# Mutating a minibinder against Deinococcus deserti adenylate kinase

The target is adenylate kinase from Deinococcus deserti.

Target sequence: MTQTENKVVIFLGPPGAGKGTQAERLAQEQSLTKISTGDILRDHVARGTELGQQVKPILDAGHLVPDEILIALIRDKLAGMRPVRVIFDGFPRTGAQAEALDALLEDLGAPVTAVPLLEVPDQVLIDRIVERGNQAQARGEAVRSDDNEETARRRQQVYREQTQPLIDYYAGRGQLYTVNGVGSLDEVYDRILKGMQ

Starting minibinder: QVDDIAELSEDAELLFSLFAAEKDKDDGDDYLLIFRLFKENGKKKLSVYEIDDDGFYYENEDFDVDDDFDEDDFLDFVEKYLKKRQ

Computed backbone of the complex, before any changes:
Amino acid sequence: MTQTENKVVIFLGPPGAGKGTQAERLAQEQSLTKISTGDILRDHVARGTELGQQVKPILDAGHLVPDEILIALIRDKLAGMRPVRVIFDGFPRTGAQAEALDALLEDLGAPVTAVPLLEVPDQVLIDRIVERGNQAQARGEAVRSDDNEETARRRQQVYREQTQPLIDYYAGRGQLYTVNGVGSLDEVYDRILKGMQ
Amino acid sequence: QVDDIAELSEDAELLFSLFAAEKDKDDGDDYLLIFRLFKENGKKKLSVYEIDDDGFYYENEDFDVDDDFDEDDFLDFVEKYLKKRQ
Repeated sequence: MTQTENKVVIFLGPPGAGKGTQAERLAQEQSLTKISTGDILRDHVARGTELGQQVKPILDAGHLVPDEILIALIRDKLAGMRPVRVIFDGFPRTGAQAEALDALLEDLGAPVTAVPLLEVPDQVLIDRIVERGNQAQARGEAVRSDDNEETARRRQQVYREQTQPLIDYYAGRGQLYTVNGVGSLDEVYDRILKGMQ
Repeated sequence: QVDDIAELSEDAELLFSLFAAEKDKDDGDDYLLIFRLFKENGKKKLSVYEIDDDGFYYENEDFDVDDDFDEDDFLDFVEKYLKKRQ
């Protein structure tokens, strides 16, 4: 009833920060559709769509999906959506993708409205990954090579290096706001909502 | 560049692949796993790589498998692998 206007949220944050959980709650409570490129890719491949047929051999070969195909998949997902009410979690990942997304959203008359950036100290995220590995070991399972402190630190460094241009892009447009991601789920959610006003 | 880590050589023969859209139960992040059984230089190999949802680290794990490793073994491997991550 109050959901007659477009709302486009780009949710940013490092792996392990709880961003997916917060994005799901935000989508449910704000009547947004969560856009997951992984789900869209898998669905198109499983259904054998024209786009799925194009992307399957790319993924089988271990290649990155070209931005043009990702934008086409997103355009297909948004087609007929009126109003456009979405949250992007995991896309865009680069400045070029952010520009291409902006062009798509401009065509739809639904520009980005908010870009919350979830901030969590690296050590908090590293501790969570190490604990996951410890739990696998306690179950008598092999610990994955990436569930250790050194690998976890490298992942956070890669995130920061790859995401900084994206942060700069949205900050330069006045759309980005930072959210302290440490706290209970309710506390963090309230901070996300407060920044969206 | 992440695609160098997961790239199959031009000589590799893909036998089976399976795509699994997953959600991390600890943080709720979405990701896509690609499982591949392939032959390279006459030997069967299995790889799993991840397309992460935030532009983060691609993980490419390689596993040596027996020459008689078949589609049923592949599906069993996928099921066990996914349970470990849940």

All structures here are computed, and every effect on binding is a prediction drawn from them rather than a measurement.

## Alanine 6 to serine

Changing the binder's alanine 6 to serine makes predicted affinity fall steeply. This loop alanine only grazes the target's Ala61 and Gly62, yet with serine the binder has no reliable placement. Such faint contacts do not explain the loss, and the starting design remains the running best.

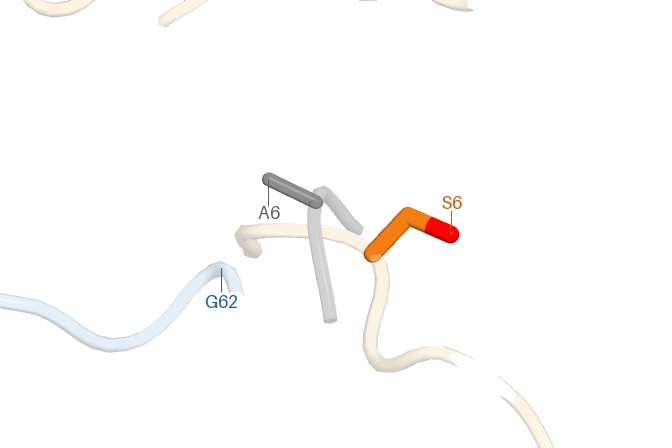
Alanine 6 to serine near target Gly62, with the old side chain gray, the new one orange and target residues blue. Throughout, dashed lines are the polar contacts of just the one model drawn; only those that persist from model to model count as bonds in the text.

## Aspartate 54 to tyrosine

With aspartate 54 mutated to tyrosine, the variant comes out ahead in the prediction. The loop aspartate hardly reaches the target's Gly90 and Arg93. Tyrosine lies against target Gly13, Pro14, Pro15, Lys19 and Tyr159, and hydrogen-bonds to the Pro14 backbone. The ring probably fills space left open beside this glycine-rich loop, whose exposed backbone suits a hydroxyl. Tyr54 is carried forward.

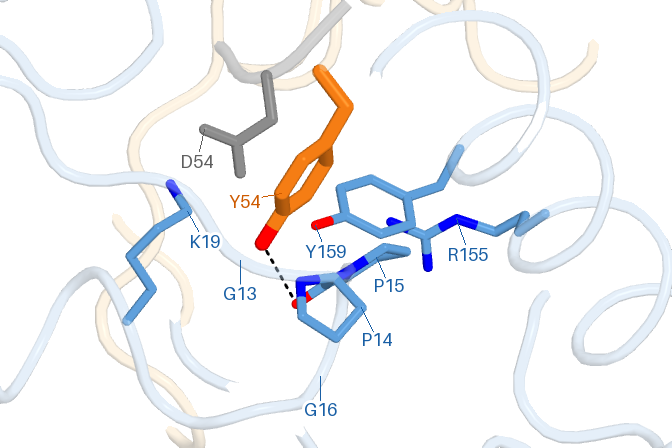
Aspartate 54 to tyrosine, with target Gly13 to Gly16, Lys19, Arg155 and Tyr159.

## Tyrosine 57 to methionine

Replacing tyrosine 57 with methionine raises predicted affinity. From the binder's fourth strand, tyrosine hydrogen-bonds to the backbone of target His63 and Leu64 and leans on Leu64. Methionine gives up those bonds but settles along Gly62, His63 and Leu64, suggesting that a flexible, nonpolar fit matters more here. Met57 joins the running best.

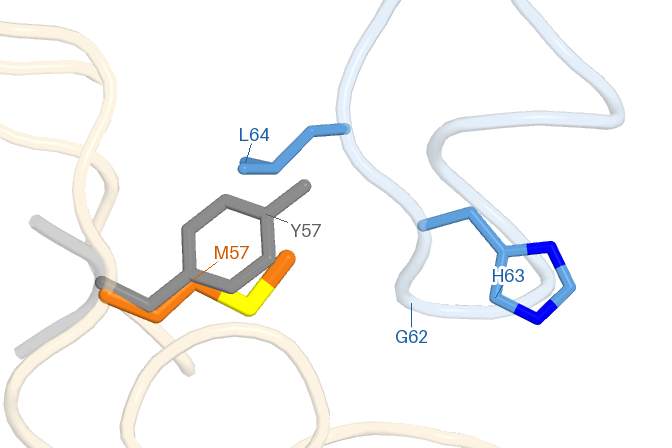
Tyrosine 57 to methionine, with target Gly62, His63 and Leu64.

## Aspartate 27 to arginine, arginine 36 to leucine, phenylalanine 56 to methionine, glutamate 61 to glutamine

Together, these mutations put the variant far behind in the prediction, and none is kept. No dependable complex emerges, so only the old contacts offer clues. Binder Asp27 sits against target Gly16 and bonds with Gly20 and Thr21, Arg36 bonds to the target's Asp60 backbone, and Phe56 covers Val158 and Gln162. Binder Glu61 is peripheral. Reversing the charge at 27 could be costly, but no mutation is isolated.

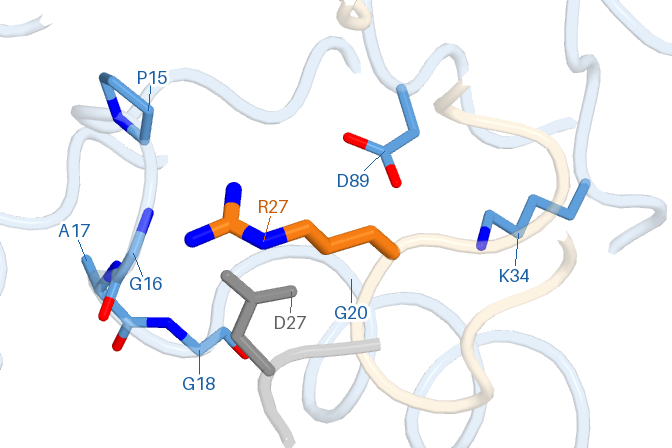
Aspartate 27 to arginine, laid onto the earlier design's pose, with target Pro15 to Gly18, Gly20, Lys34 and Asp89.

## Alanine 6 to glycine, aspartate 30 to glutamate, leucine 32 to glutamine, glutamate 59 to leucine

Predicted affinity holds about level with this set. Binder Gly6 grazes the same residues as alanine. On the second strand, Glu30 preserves the salt bridge to target Lys34 and adds a hydrogen bond to Ser36, while Gln32 keeps Gly38 but loses Leu41. Binder Leu59 cannot make glutamate's hydrogen bond to target Ser145. Gains and losses may cancel, and the running best stands.

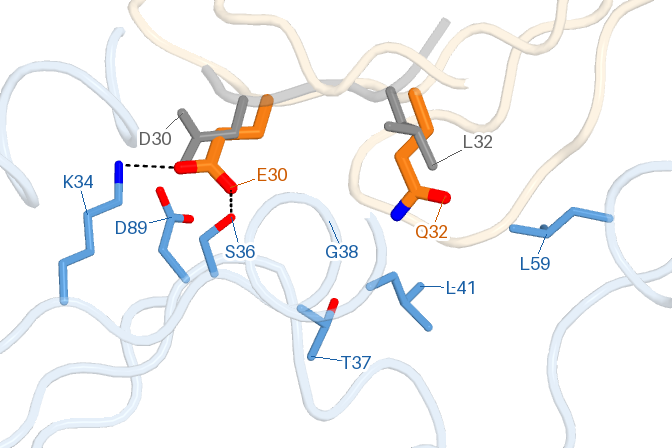
Aspartate 30 to glutamate and leucine 32 to glutamine, with target residues including Lys34, Ser36, Gly38 and Leu41.

## Leucine 8 to isoleucine, leucine 14 to alanine, phenylalanine 19 to glutamine, tyrosine 54 to phenylalanine

This variant is predicted to bind much worse and is dropped. Its position on the target is uncertain. In the running best, binder Leu8 pairs backbones with target Ala61, Leu14 rests against Asp60, and Phe19 covers Val45, Lys56 and Leu59. The mutations strip nonpolar surface from 14 and 19 and remove the Tyr54 hydroxyl, the likely partner of the target's Gly13 backbone. Any of these could contribute.

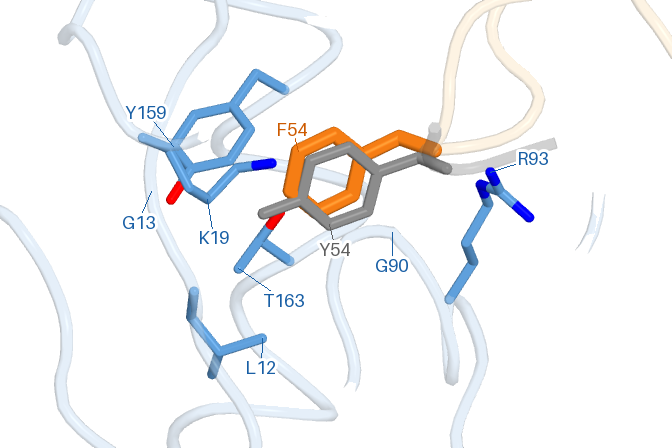
Tyrosine 54 to phenylalanine, with target residues including Gly13, Lys19, Arg93 and Tyr159.

## Serine 17 to asparagine, aspartate 27 to threonine, methionine 57 to histidine

Predicted affinity falls sharply with these mutations, and they are discarded. The model finds no convincing arrangement. Binder Ser17, on the first strand, had hydrogen-bonded to target Lys56 and Asp60, and asparagine may be too long for that geometry. Threonine also removes the charge at 27, and histidine brings a polar ring to the Leu64 patch, so the cause stays unresolved.

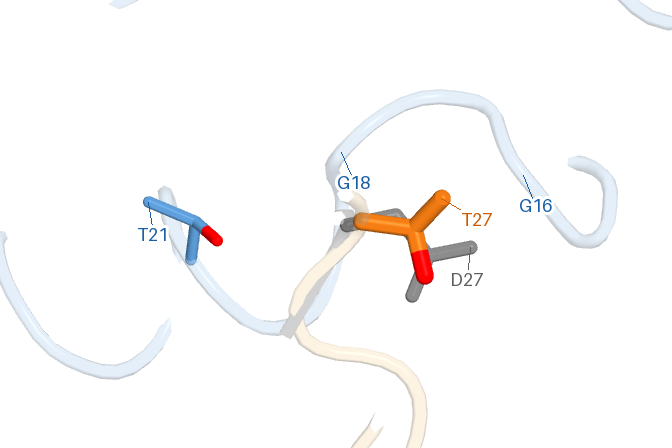
Aspartate 27 to threonine, with target Gly16, Gly18 and Thr21.

## Arginine 85 to threonine

Mutating arginine 85 to threonine leaves predicted affinity essentially unchanged. The arginine, in the binder's helix, lies near the like-charged target Arg144, whereas threonine makes no lasting contact. That repulsion apparently costs little, and the running best keeps arginine.

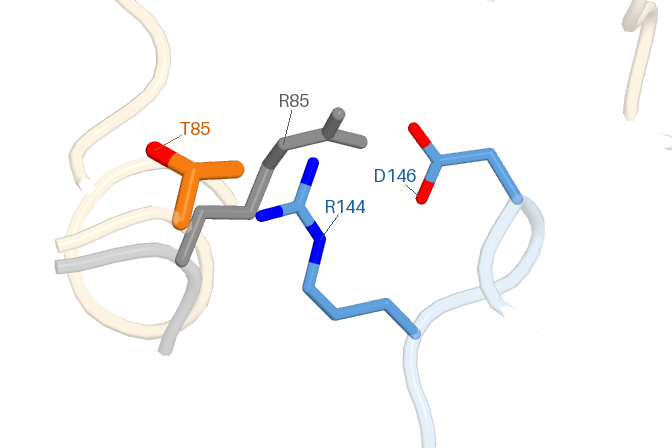
Arginine 85 to threonine, with target Arg144 and Asp146.

## Leucine 8 to aspartate, leucine 32 to lysine, isoleucine 34 to alanine, tyrosine 54 to arginine

The variant comes out far behind in the prediction and is set aside. It has no trustworthy docked structure. Charges replace binder Leu8 beside target Ala61, Leu32 beside Gly38 and Leu41, and Tyr54 beside Lys19 and Arg93, where arginine could be repelled. Binder Ile34 only skims target Leu59, though shrinking it might weaken the binder's own fold. These effects cannot be separated.

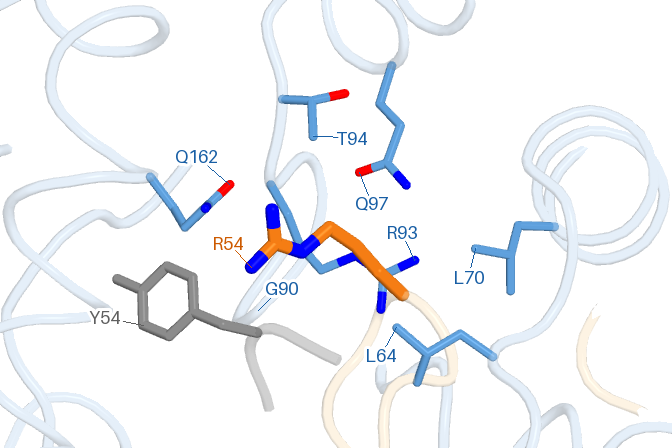
Tyrosine 54 to arginine, laid onto the earlier design's pose, with target residues including Leu64, Gly90, Arg93 and Gln162.

## Leucine 32 to valine

With leucine 32 changed to valine, the binder is predicted to bind worse, so leucine stays. Valine still meets target Gly38 but no longer reaches Leu41, and binder Ala21 and Asp26 lose contact with target Asp39 and Arg132, respectively. The glutamine variant also lost Leu41 without a net penalty, so valine's short, branched shape or the shifts elsewhere may matter more.

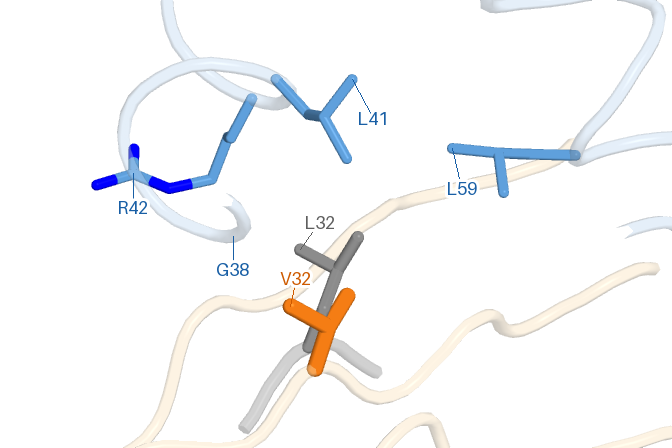
Leucine 32 to valine, with target Gly38, Leu41, Arg42 and Leu59.

## Alanine 21 to isoleucine

Swapping alanine 21 for isoleucine sends predicted affinity far down. The alanine, on the first strand, sits against the target helix at Asp39 and Arg42. With isoleucine the binder cannot be placed with confidence, plausibly because the gap has no room for a bulky branch. Ala21 is retained.

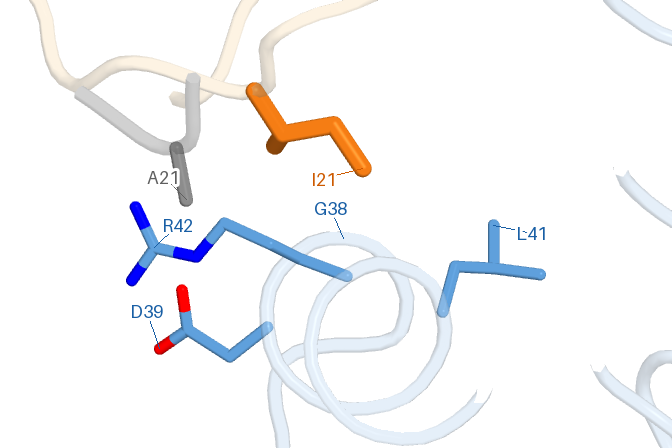
Alanine 21 to isoleucine, with target Gly38, Asp39, Leu41 and Arg42.

## Aspartate 3 to tyrosine, leucine 14 to isoleucine, phenylalanine 19 to tyrosine, aspartate 26 to tyrosine

This combination comes out ahead in the prediction and becomes the running best. Binder Tyr19 keeps contact with target Val45 and Leu59, reaches Arg42, and hydrogen-bonds to Asp60 and the Lys56 backbone. Binder Tyr26 trades a salt bridge with target Arg132 for a hydrogen bond to Arg139, while still lying against Arg132. Ile14 meets target Asp60 as leucine did, and Tyr3 has no stable partner. The new hydrogen bonds are a plausible source of the gain, but no mutation earns the credit alone.

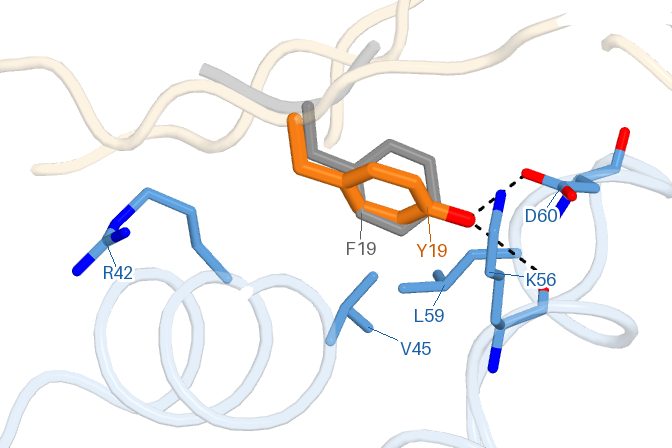
Phenylalanine 19 to tyrosine, with target Arg42, Val45, Lys56, Leu59 and Asp60.

## Alanine 6 to leucine, lysine 25 to leucine, tyrosine 26 to valine

These mutations give a variant predicted to bind far worse, and none is adopted. Binder Val26 still touches target Arg132 but cannot bond to Arg139. Leu25 loses lysine's faint contact with target Glu141, and Leu6 remains at the fringe. Binder Tyr19 also loses its bond to the target's Asp60 backbone. These modest changes only partly explain so large a drop.

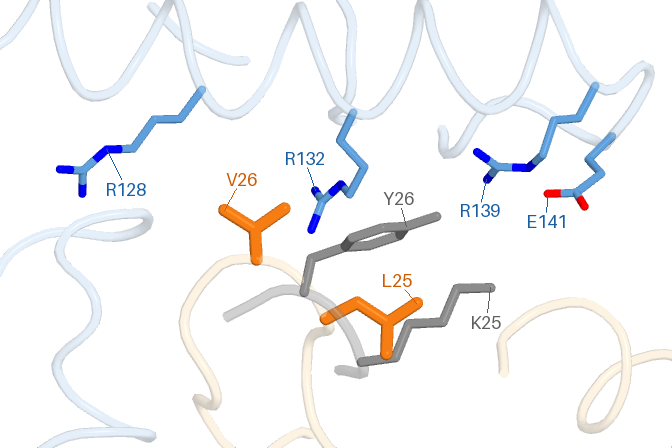
Tyrosine 26 to valine and lysine 25 to leucine, with target Arg128, Arg132, Arg139 and Glu141.

## Glutamate 7 to lysine, aspartate 24 to serine, aspartate 27 to glutamate, isoleucine 34 to valine

Predicted affinity falls a long way, leaving the running best in place. Binder Ser24 forfeits a salt bridge with target Arg144. Glu27 gains one with Arg132 and touches Gly16 and Gly18, but loses the backbone pairing with Gly20. Binder Lys7 and Val34 keep their predecessors' contacts with target His63 and Leu59. The lost bonds may outweigh the new bridge, though no single cause is established.

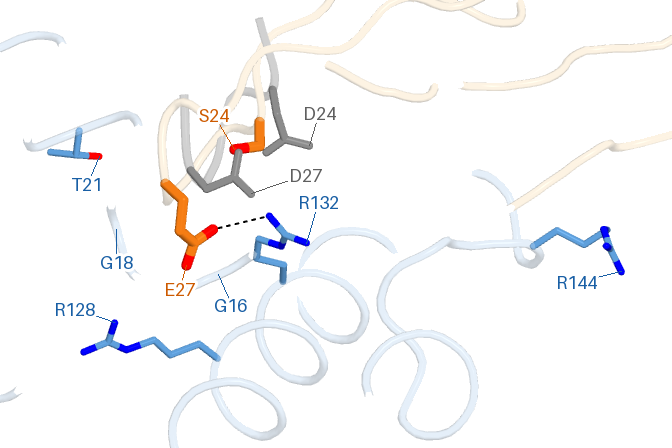
Aspartate 27 to glutamate and aspartate 24 to serine, with target residues including Gly16, Thr21, Arg132 and Arg144.

## Valine 2 to phenylalanine, isoleucine 51 to leucine, aspartate 62 to lysine

With these mutations predicted affinity rises, and all are kept. Binder Val2 had no steady partner, whereas phenylalanine lies along a target helix at Thr151, Arg154, Arg155 and Val158, and neighboring Tyr3 now reaches Val158. Binder Leu51 loosens isoleucine's contact with target Leu64, and position 62 stays off the interface. The ring covering valine and the arginine stems is the likeliest contributor, though it is not tested alone.

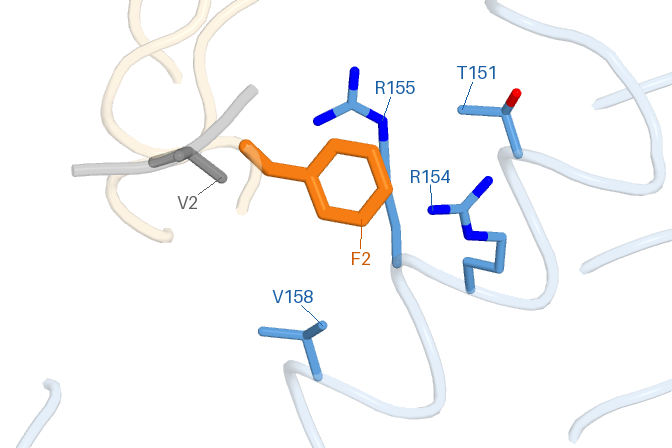
Valine 2 to phenylalanine, with target Thr151, Arg154, Arg155 and Val158.

## The resulting design

The best design overall carries Phe2, Tyr3, Ile14, Tyr19, Tyr26, Leu51, Tyr54, Met57 and Lys62. It is predicted to bind far better than the start, with a confidently modeled interface.

Final sequence: QFYDIAELSEDAEILFSLYAAEKDKYDGDDYLLIFRLFKENGKKKLSVYELDDYGFMYENEKFDVDDDFDEDDFLDFVEKYLKKRQ

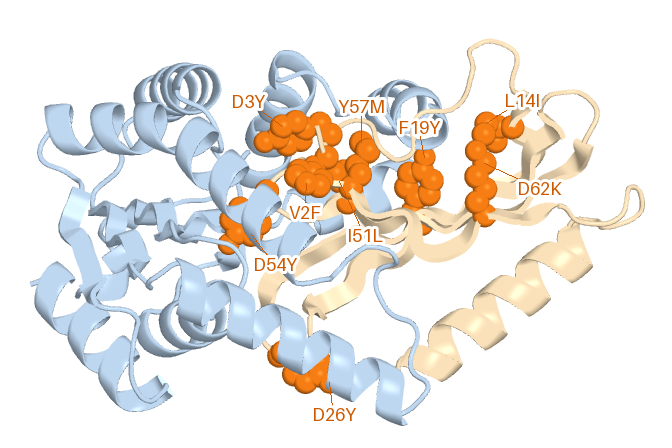
The final complex, with the target pale blue, the binder pale orange and side chains that differ from the start as orange spheres.

## What this target wants

The predictions most clearly favor tyrosine at binder position 54, against the target's Gly13 to Pro15 loop, and flexible methionine at 57, along target Gly62 to Leu64. Grouped mutations also support tyrosine at 19 beside target Leu59 and Asp60, tyrosine at 26 beside Arg132 and Arg139, and phenylalanine at 2 against the Arg155 helix.

They also favor keeping binder Ala21 small, Ser17 bonded to target Lys56 and Asp60, and an acid at 30 facing target Lys34. Binder Asp27 is worth preserving beside target Gly20 and Thr21, since every variant replacing it falls far behind in the prediction, although always with other mutations. They argue against bulk at 21, valine at 32 and serine at 6, and show no benefit from removing the peripheral positive charge at 85.